Side-chain swaps in a minibinder for a polyhydroxyalkanoic acid system protein

The target is a polyhydroxyalkanoic acid system protein from a Halobacteriovoraceae bacterium.

Target sequence: MDKTIQYDKTANKDEAYEAVKKAITPETIAKFKVSADLDYRDGDKKILAKGKGFELKIDFMEDQLGIDLSLSFMLKPFKPKIIEGLEKQLVRIV

Starting binder sequence: MSLEEIIELFFELMFKYYVNVRGMSEERARYILDMAEEFFTNLLRDIYEKKGEEAALEFVASYLKALNEQGNDDAKALADEFIEKFLN

Predicted complex (target, then binder):
């Protein structure tokens, strides 16, 4: 678990999941200069994004979401900055 | 240098680093670069367009220096060579 974010603007994991699902789209990810395949797992309340050189997992728990970011060899130095940017975006939503 | 030349230079340096310094097969090095191509191409373009040529070259130097700080002394030589040739 690289980062966790407590829900503030949403009441529960179902609301948080739907809010983030609407915000995390192929268009949103393209703004970070990468292409990604998105897998919205409604049953498990998980969002997976995979592209060349990265895999992002967002798990929605009872009162918080968790972020796990896996980066390939050349991208690893950017992990703290990517996590910070993602957190800034998600705290506005959840 | 044009943006395209900086991008080509960056990936050429990284390929040489992986094959000649780290001793990777060319196939493994190409795989690593392929996984990084989209991200770095777009990042260098963004830096070049917003801050100019020198900023993009400084990014390349900073990345090479970061490789050295991961405990790979051979990366220091590549970073020093790049800085000497393109940044002074």
């Amino acid at each position: 678990m690289d980062k966790t974010i407590q829900y503030d603007k949403t009441a529960n994991k179902d609301e948080a999941y739907e809010a983030v699902k609407k915000a995390i789209t192929p268009e949103t990810i393209a703004k970070f200069k990468v292409s990604a395949d998105l897998d919205y797992r409604d049953g498990d309340k998980k969002i997976l994004a995979k592209g060349k050189g990265f895999e992002l997992k967002i798990d929605f728990m009872e009162d918080q979401l968790g972020i796990d970011l896996s980066l390939s060899f050349m991208l690893k130095p950017f992990k703290p900055k990517i996590i910070e940017g993602l957190e800034k975006q998600l705290v506005r939503i959840v | 240098m044009s943006l395209e030349e900086i991008i080509e230079l960056f990936f050429e340096l990284m390929f040489k680093y992986y094959v000649n310094v780290r001793g990777m097969s060319e196939e493994r090095a190409r795989y690593i670069l392929d996984m990084a191509e989209e991200f770095f191409t777009n990042l260098l373009r963004d830096i070049y367009e917003k801050k100019g040529e020198e900023a993009a070259l400084e990014f390349v130097a900073s990345y090479l220096k970061a490789l050295n700080e991961q405990g790979n002394d051979d990366a220091k030589a590549l970073a020093d060579e790049f800085i000497e040739k393109f940044l002074n």

Every structure and every effect on binding described here is computed, not measured in an experiment.

1. How is the mutant with D34F and A36I expected to bind, relative to the starting design? Result: likely severely impaired. In the binder's second helix, Asp34 forms a salt bridge with target Lys52, and Ala36 sits against target Met74. The mutant cannot be placed reliably on the target. Phenylalanine removes the charge pairing and isoleucine may crowd a tight spot, but their effects cannot be separated. The starting design remains the current lead.

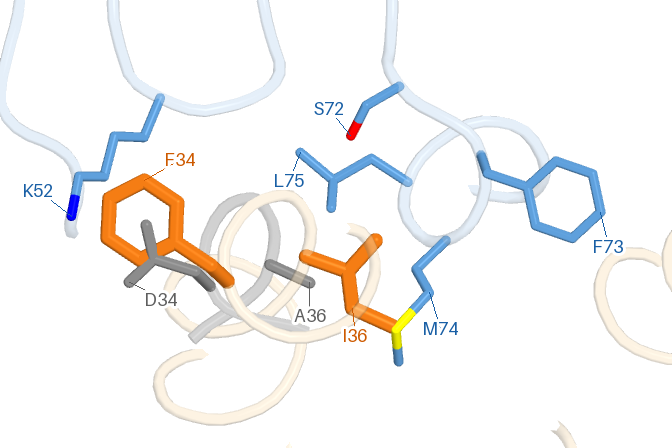
D34F and A36I laid onto the starting pose near target Lys52, Met74 and Leu75, with old side chains gray, new ones orange and target residues blue. These views use one predicted model apiece and draw its polar contacts as dashes; the text follows the consensus of the predictions, so the two can differ.

2. Are F10W and L33F together harmful or helpful? Result: very harmful, the prediction says. Binder Phe10, in the first helix, and Leu33, in the second, both rest against target Met74. After the swaps, no dependable binding arrangement emerges. Both replacements are hydrophobic but larger, so one or both may overfill the space around the methionine.

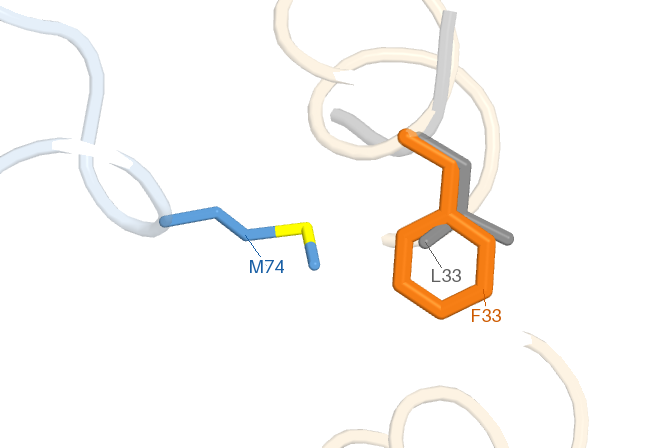
L33F beside target Met74.

3. True or false: F39H is predicted to weaken binding. Result: true, and by a wide margin. Phe39, midway along the binder's second helix, lies against target Val34, Leu75 and Phe78. With histidine, the modelled complex becomes too uncertain to assign contacts. A smaller, more polar ring is probably a poor match for this greasy patch.

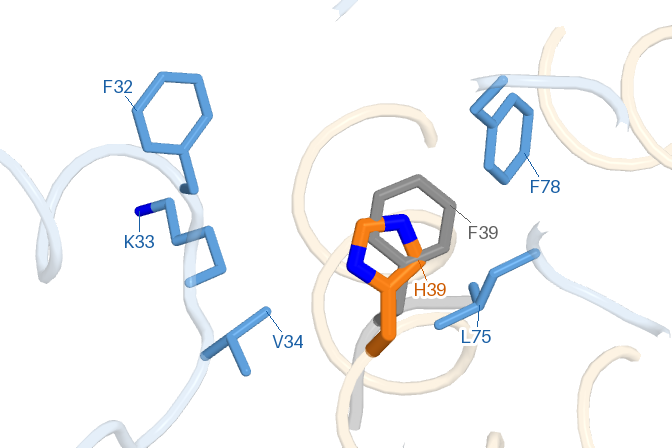
F39H with target Val34, Leu75 and Phe78.

4. How does E38A rate as a change to binding? Result: most likely very harmful. Glu38, in the binder's second helix, lies along target Val34 and Ser35 and hydrogen-bonds to both the backbone and the side chain of that serine. Alanine's methyl group can make neither bond, and the mutant finds no convincing placement. The glutamate appears to anchor the helix to this target loop.

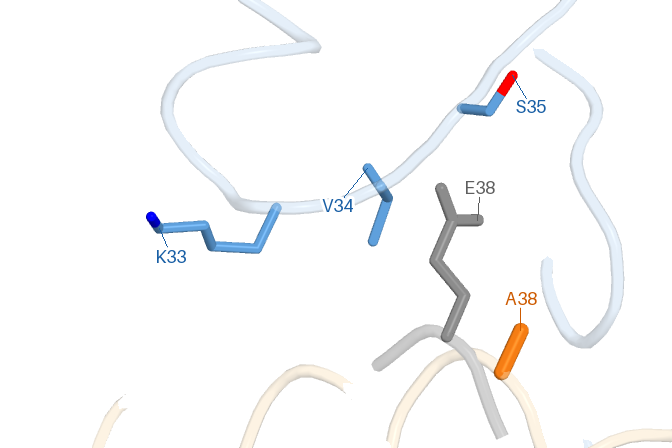
E38A next to target Lys33, Val34 and Ser35.

5. What is the expected outcome of F39Y, relative to the current lead? Result: binding is likely impaired. Binder Tyr39 keeps the phenylalanine's contacts with target Val34, Leu75 and Phe78 and also reaches target Lys33, while binder Leu43 loses touch with target Phe78. The ring still fits, but its added hydroxyl may be costly to bury among nonpolar groups.

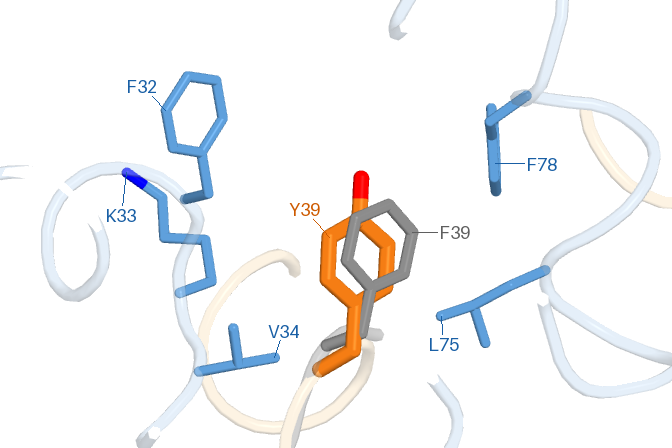
F39Y among target Lys33, Val34, Leu75 and Phe78.

6. Do I32E and F82I together harm or help? Result: they help, according to the prediction. In the binder's second helix, Ile32 touches target Met74, whereas Glu32 lies against target Phe73 and hydrogen-bonds to its backbone. Binder position 82, in the fourth helix, has no lasting target contact before or after, although its neighbor Ile83 now meets target Lys81. Several other hydrophobic contacts come and go. The new hydrogen bond is a plausible source of the gain, but this mutant cannot divide the credit. Both swaps enter the current lead.

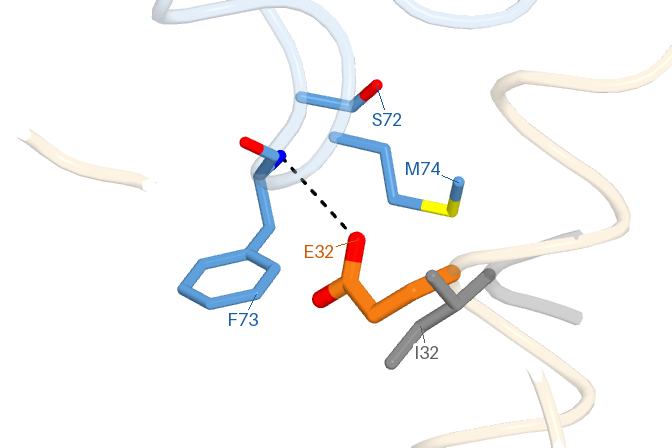
I32E near target Ser72, Phe73 and Met74.

7. True or false: M35E with A79Y is expected to make a weaker binder. Result: true, modelled binding weakens. Met35, in the binder's second helix, spans target Lys52, Gly53 and Ser72, while Glu35 keeps only Gly53 and forms no salt bridge with the lysine. In the binder's fourth helix, Ala79 touches target Pro77 and Phe78, but Tyr79 holds no consistent contact. Either loss of packing could be responsible.

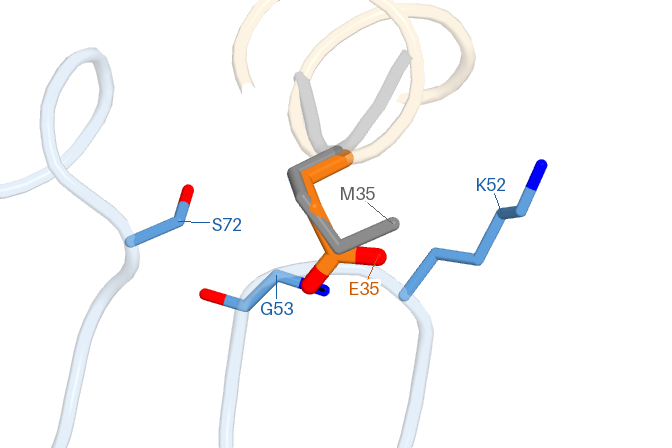
M35E with target Lys52, Gly53 and Ser72.

8. How does A29V rate for binding? Result: beneficial, most likely. Ala29, early in the binder's second helix, makes no regular contact with the target, and the larger valine just grazes target Met74. Binder Glu32 gains contact with that methionine, while binder Met14, Ala36 and Phe40 lose it. Valine may help settle the methionine in a better position, though so light a touch does not fully explain the gain. A29V joins I32E and F82I in the current lead.

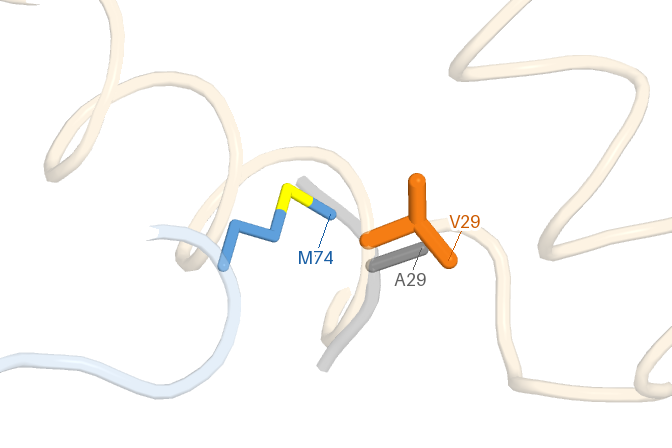
A29V beside target Met74.

9. How should F39Y with F40L bind, relative to the current lead? Result: likely less well. Binder Tyr39 retains target Val34, Leu75 and Phe78, but trades target Lys33 for target Ile82. Next door, binder Leu40 keeps the phenylalanine's contact with target Phe78 and adds target Leu75. Binder Met35 loses target Ser72. Despite further new contacts around target Pro77 and Phe78, the pair falls short. This fits the earlier setback with tyrosine, though leucine's share is unknown.

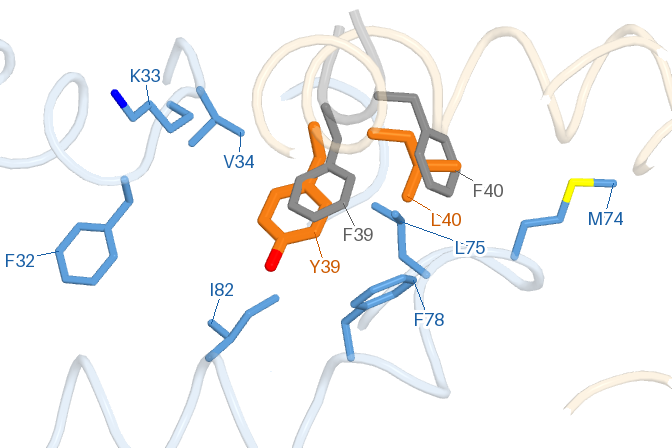
F39Y and F40L with target Val34, Leu75, Phe78 and Ile82.

10. Is A36F harmful or helpful? Result: strongly harmful, as modelled. In the current lead, binder Ala36 touches target Leu75. Phenylalanine also reaches target Lys52, Ser72 and Met74, but the binder shifts on the target. The salt bridge from binder Asp34 to target Lys52 breaks, and binder Met35 leaves target Gly53. The ring seems to act as a wedge, making its own contacts at its neighbors' expense.

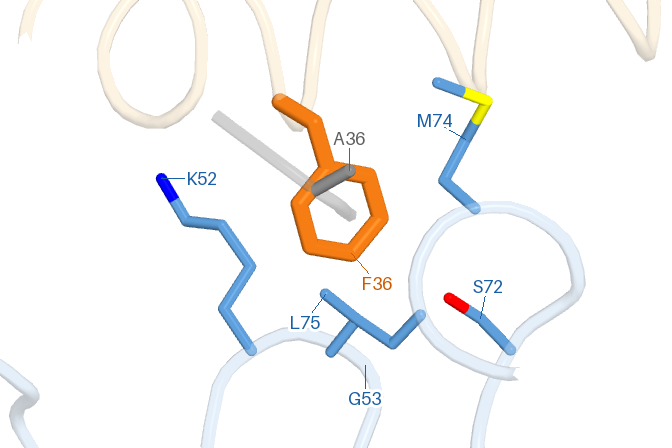
A36F amid target Lys52, Ser72, Met74 and Leu75.

11. True or false: A36V lowers predicted affinity. Result: true, it falls sharply. Binder Val36 keeps alanine's contact with target Leu75 and adds target Met74, but binder Met35 again loses target Gly53, this time along with Ser72. Even modest extra bulk appears too much here, and a side chain branched near the backbone is also less suited to a helix. Isoleucine in the first mutant may have had the same problem.

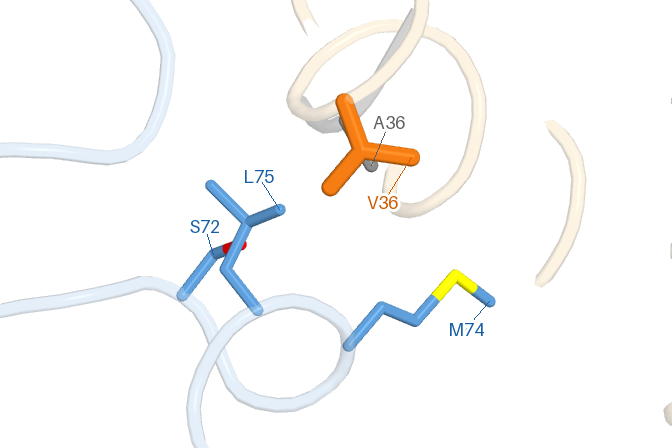
A36V near target Ser72, Met74 and Leu75.

12. How does L33K rate as a modification to binding? Result: harmful, most likely. Binder Leu33 sits against target Met74, which lysine only brushes. Binder Met14, Ala36 and Phe40 regain contact with the methionine without making up the difference. A flexible, charged side chain is probably a poorer partner for it than a compact hydrophobic one.

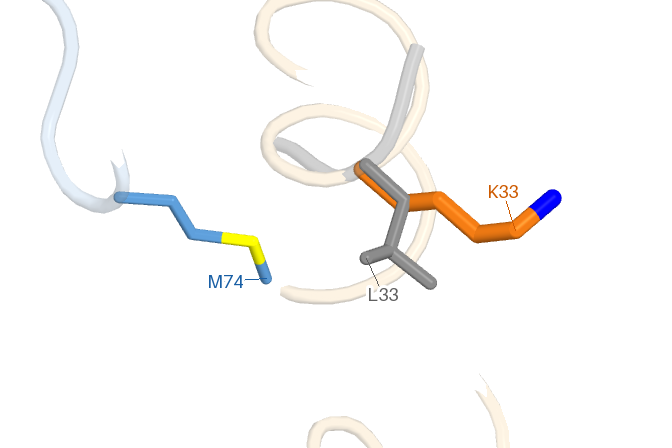
L33K beside target Met74.

13. What is expected of F39L, relative to the current lead? Result: binding is likely greatly impaired. Binder Leu39 keeps target Leu75 and finds target Phe54, but gives up the phenylalanine's contacts with target Lys33, Val34 and Phe78. The binder moves, and its Glu38 loses the hydrogen bond to the side chain of target Ser35. Taken with histidine and tyrosine, this suggests the site needs a broad ring that is also wholly nonpolar.

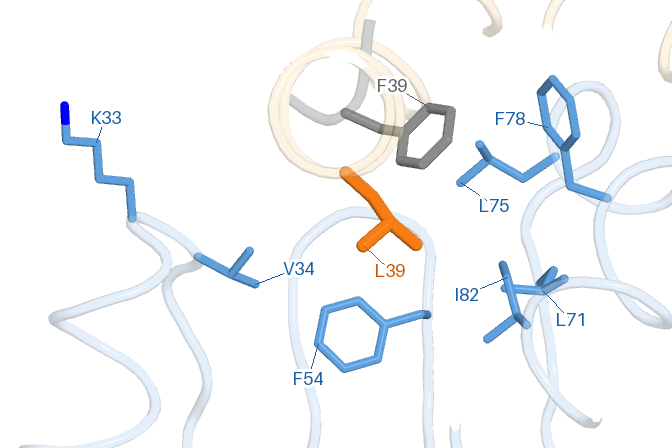
F39L with target Val34, Phe54, Leu75 and Phe78.

14. Is E32I, a return to the starting residue, harmful or helpful? Result: harmful to predicted binding. Binder Glu32 and Ile32 both touch target Phe73 and Met74. With isoleucine, binder Phe10, Met14 and Ala36 gain contact with that methionine, and Ala36 loses target Leu75. This single swap shows that glutamate is preferred here in its own right. The contacts do not clearly say why, since its earlier backbone hydrogen bond is no longer seen in the current lead.

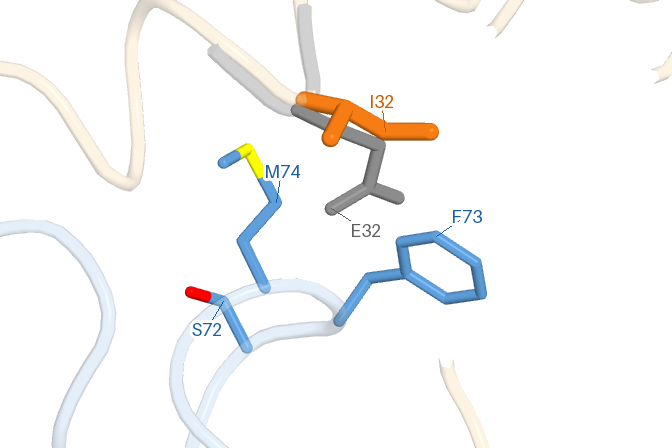
E32I near target Ser72, Phe73 and Met74.

15. True or false: A61L with A79Y is predicted to weaken the binder's hold. Result: false, its modelled binding barely shifts. Binder position 61, in the third helix, stays clear of the target with either residue. Binder Ala79 only skims target Pro77 and Phe78, while Tyr79 leans on Pro77. The apparent tolerance for tyrosine hints that M35E caused the loss in mutant 7, although the surrounding sequence differs. Neither swap is kept.

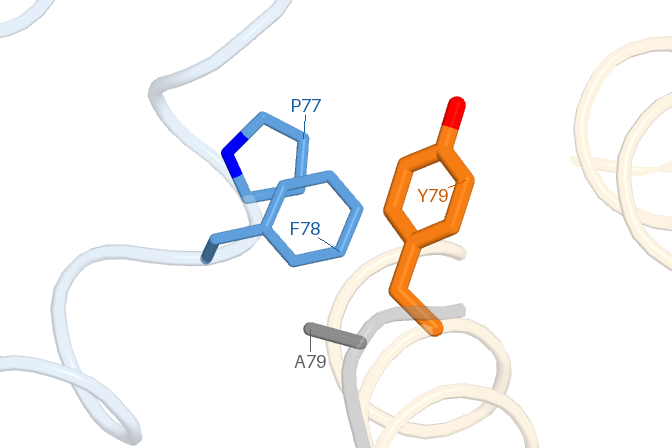
A79Y beside target Pro77 and Phe78.

16. How does L78H rate for binding? Result: neutral, most likely. Leu78, in the binder's fourth helix, has only a glancing contact with target Pro77, and histidine has no persistent one. There seems to be little to lose at this edge of the interface, so a polar ring is tolerated. The current lead is unchanged.

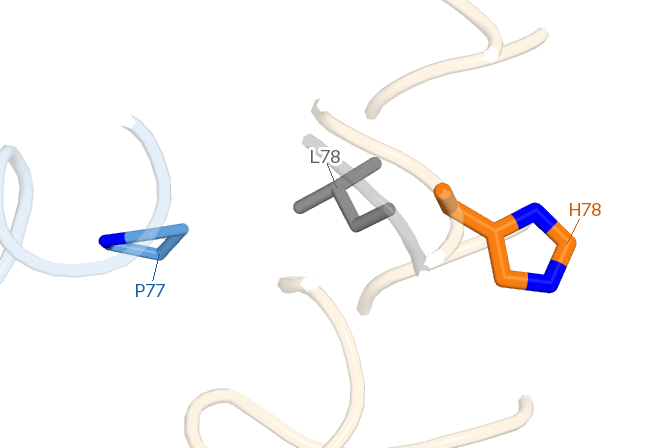
L78H near target Pro77.

17. How is the mutant with E32M and N88Q expected to bind, relative to the current lead? Result: likely far more weakly. Binder Met32 touches target Phe73 and Met74, as glutamate does, and position 88, at the binder's end, has no stable target contact either way. Binder Met14, Ala36 and Phe40 gain target Met74, but binder Met24 loses target Phe73, and binder Met35 loses target Gly53 and Ser72. Given the isoleucine result, E32M is the likelier cause, although it is not tested alone.

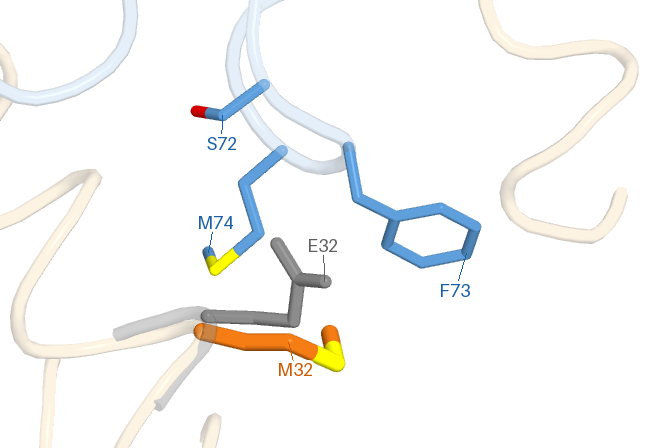
E32M with target Ser72, Phe73 and Met74.

The best design overall is mutant 8, which carries A29V, I32E and F82I and is predicted to bind far better than the start, with a confidently modelled interface.

Final binder sequence: MSLEEIIELFFELMFKYYVNVRGMSEERVRYELDMAEEFFTNLLRDIYEKKGEEAALEFVASYLKALNEQGNDDAKALADEIIEKFLN

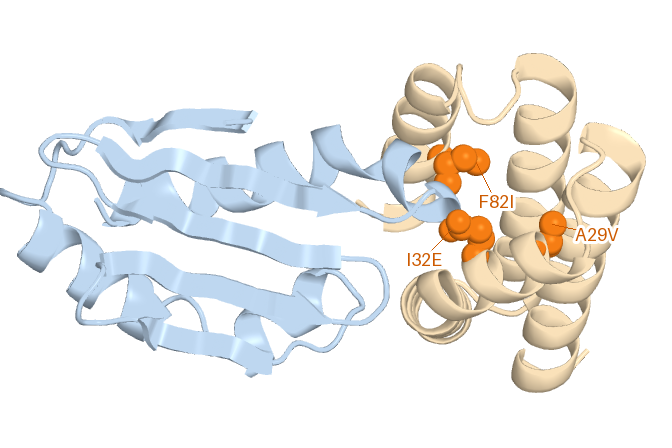
The whole final complex, with the target pale blue, the binder pale orange and the side chains that differ from the start as orange spheres.

The predictions favor an interface carried by the binder's second helix. They call for phenylalanine at binder position 39, against target Val34, Leu75 and Phe78, and a small alanine at binder position 36, next to target Leu75. Around target Phe73 and Met74, they favor binder Val29, Glu32 and Leu33.

Polar contacts secure the neighboring target loops in the model. Binder Glu38, which hydrogen-bonds to target Ser35, has the most direct support. Binder Asp34, paired with target Lys52, and Met35, lying across target Lys52, Gly53 and Ser72, look worth keeping, though each is changed only alongside another swap. Binder Asn42 and Asp46 engage target Lys33 but are untested. Binder positions 61, 78 and 79 appear more forgiving, and the contribution of Ile82 is unresolved.

The predictions argue against bulk at binder position 36, a polar ring or leucine at 39, lysine at 33, alanine at 38 and a hydrophobic replacement for Glu32. They also give no reason to pile contacts onto target Met74, since several mutants that do so are expected to bind worse.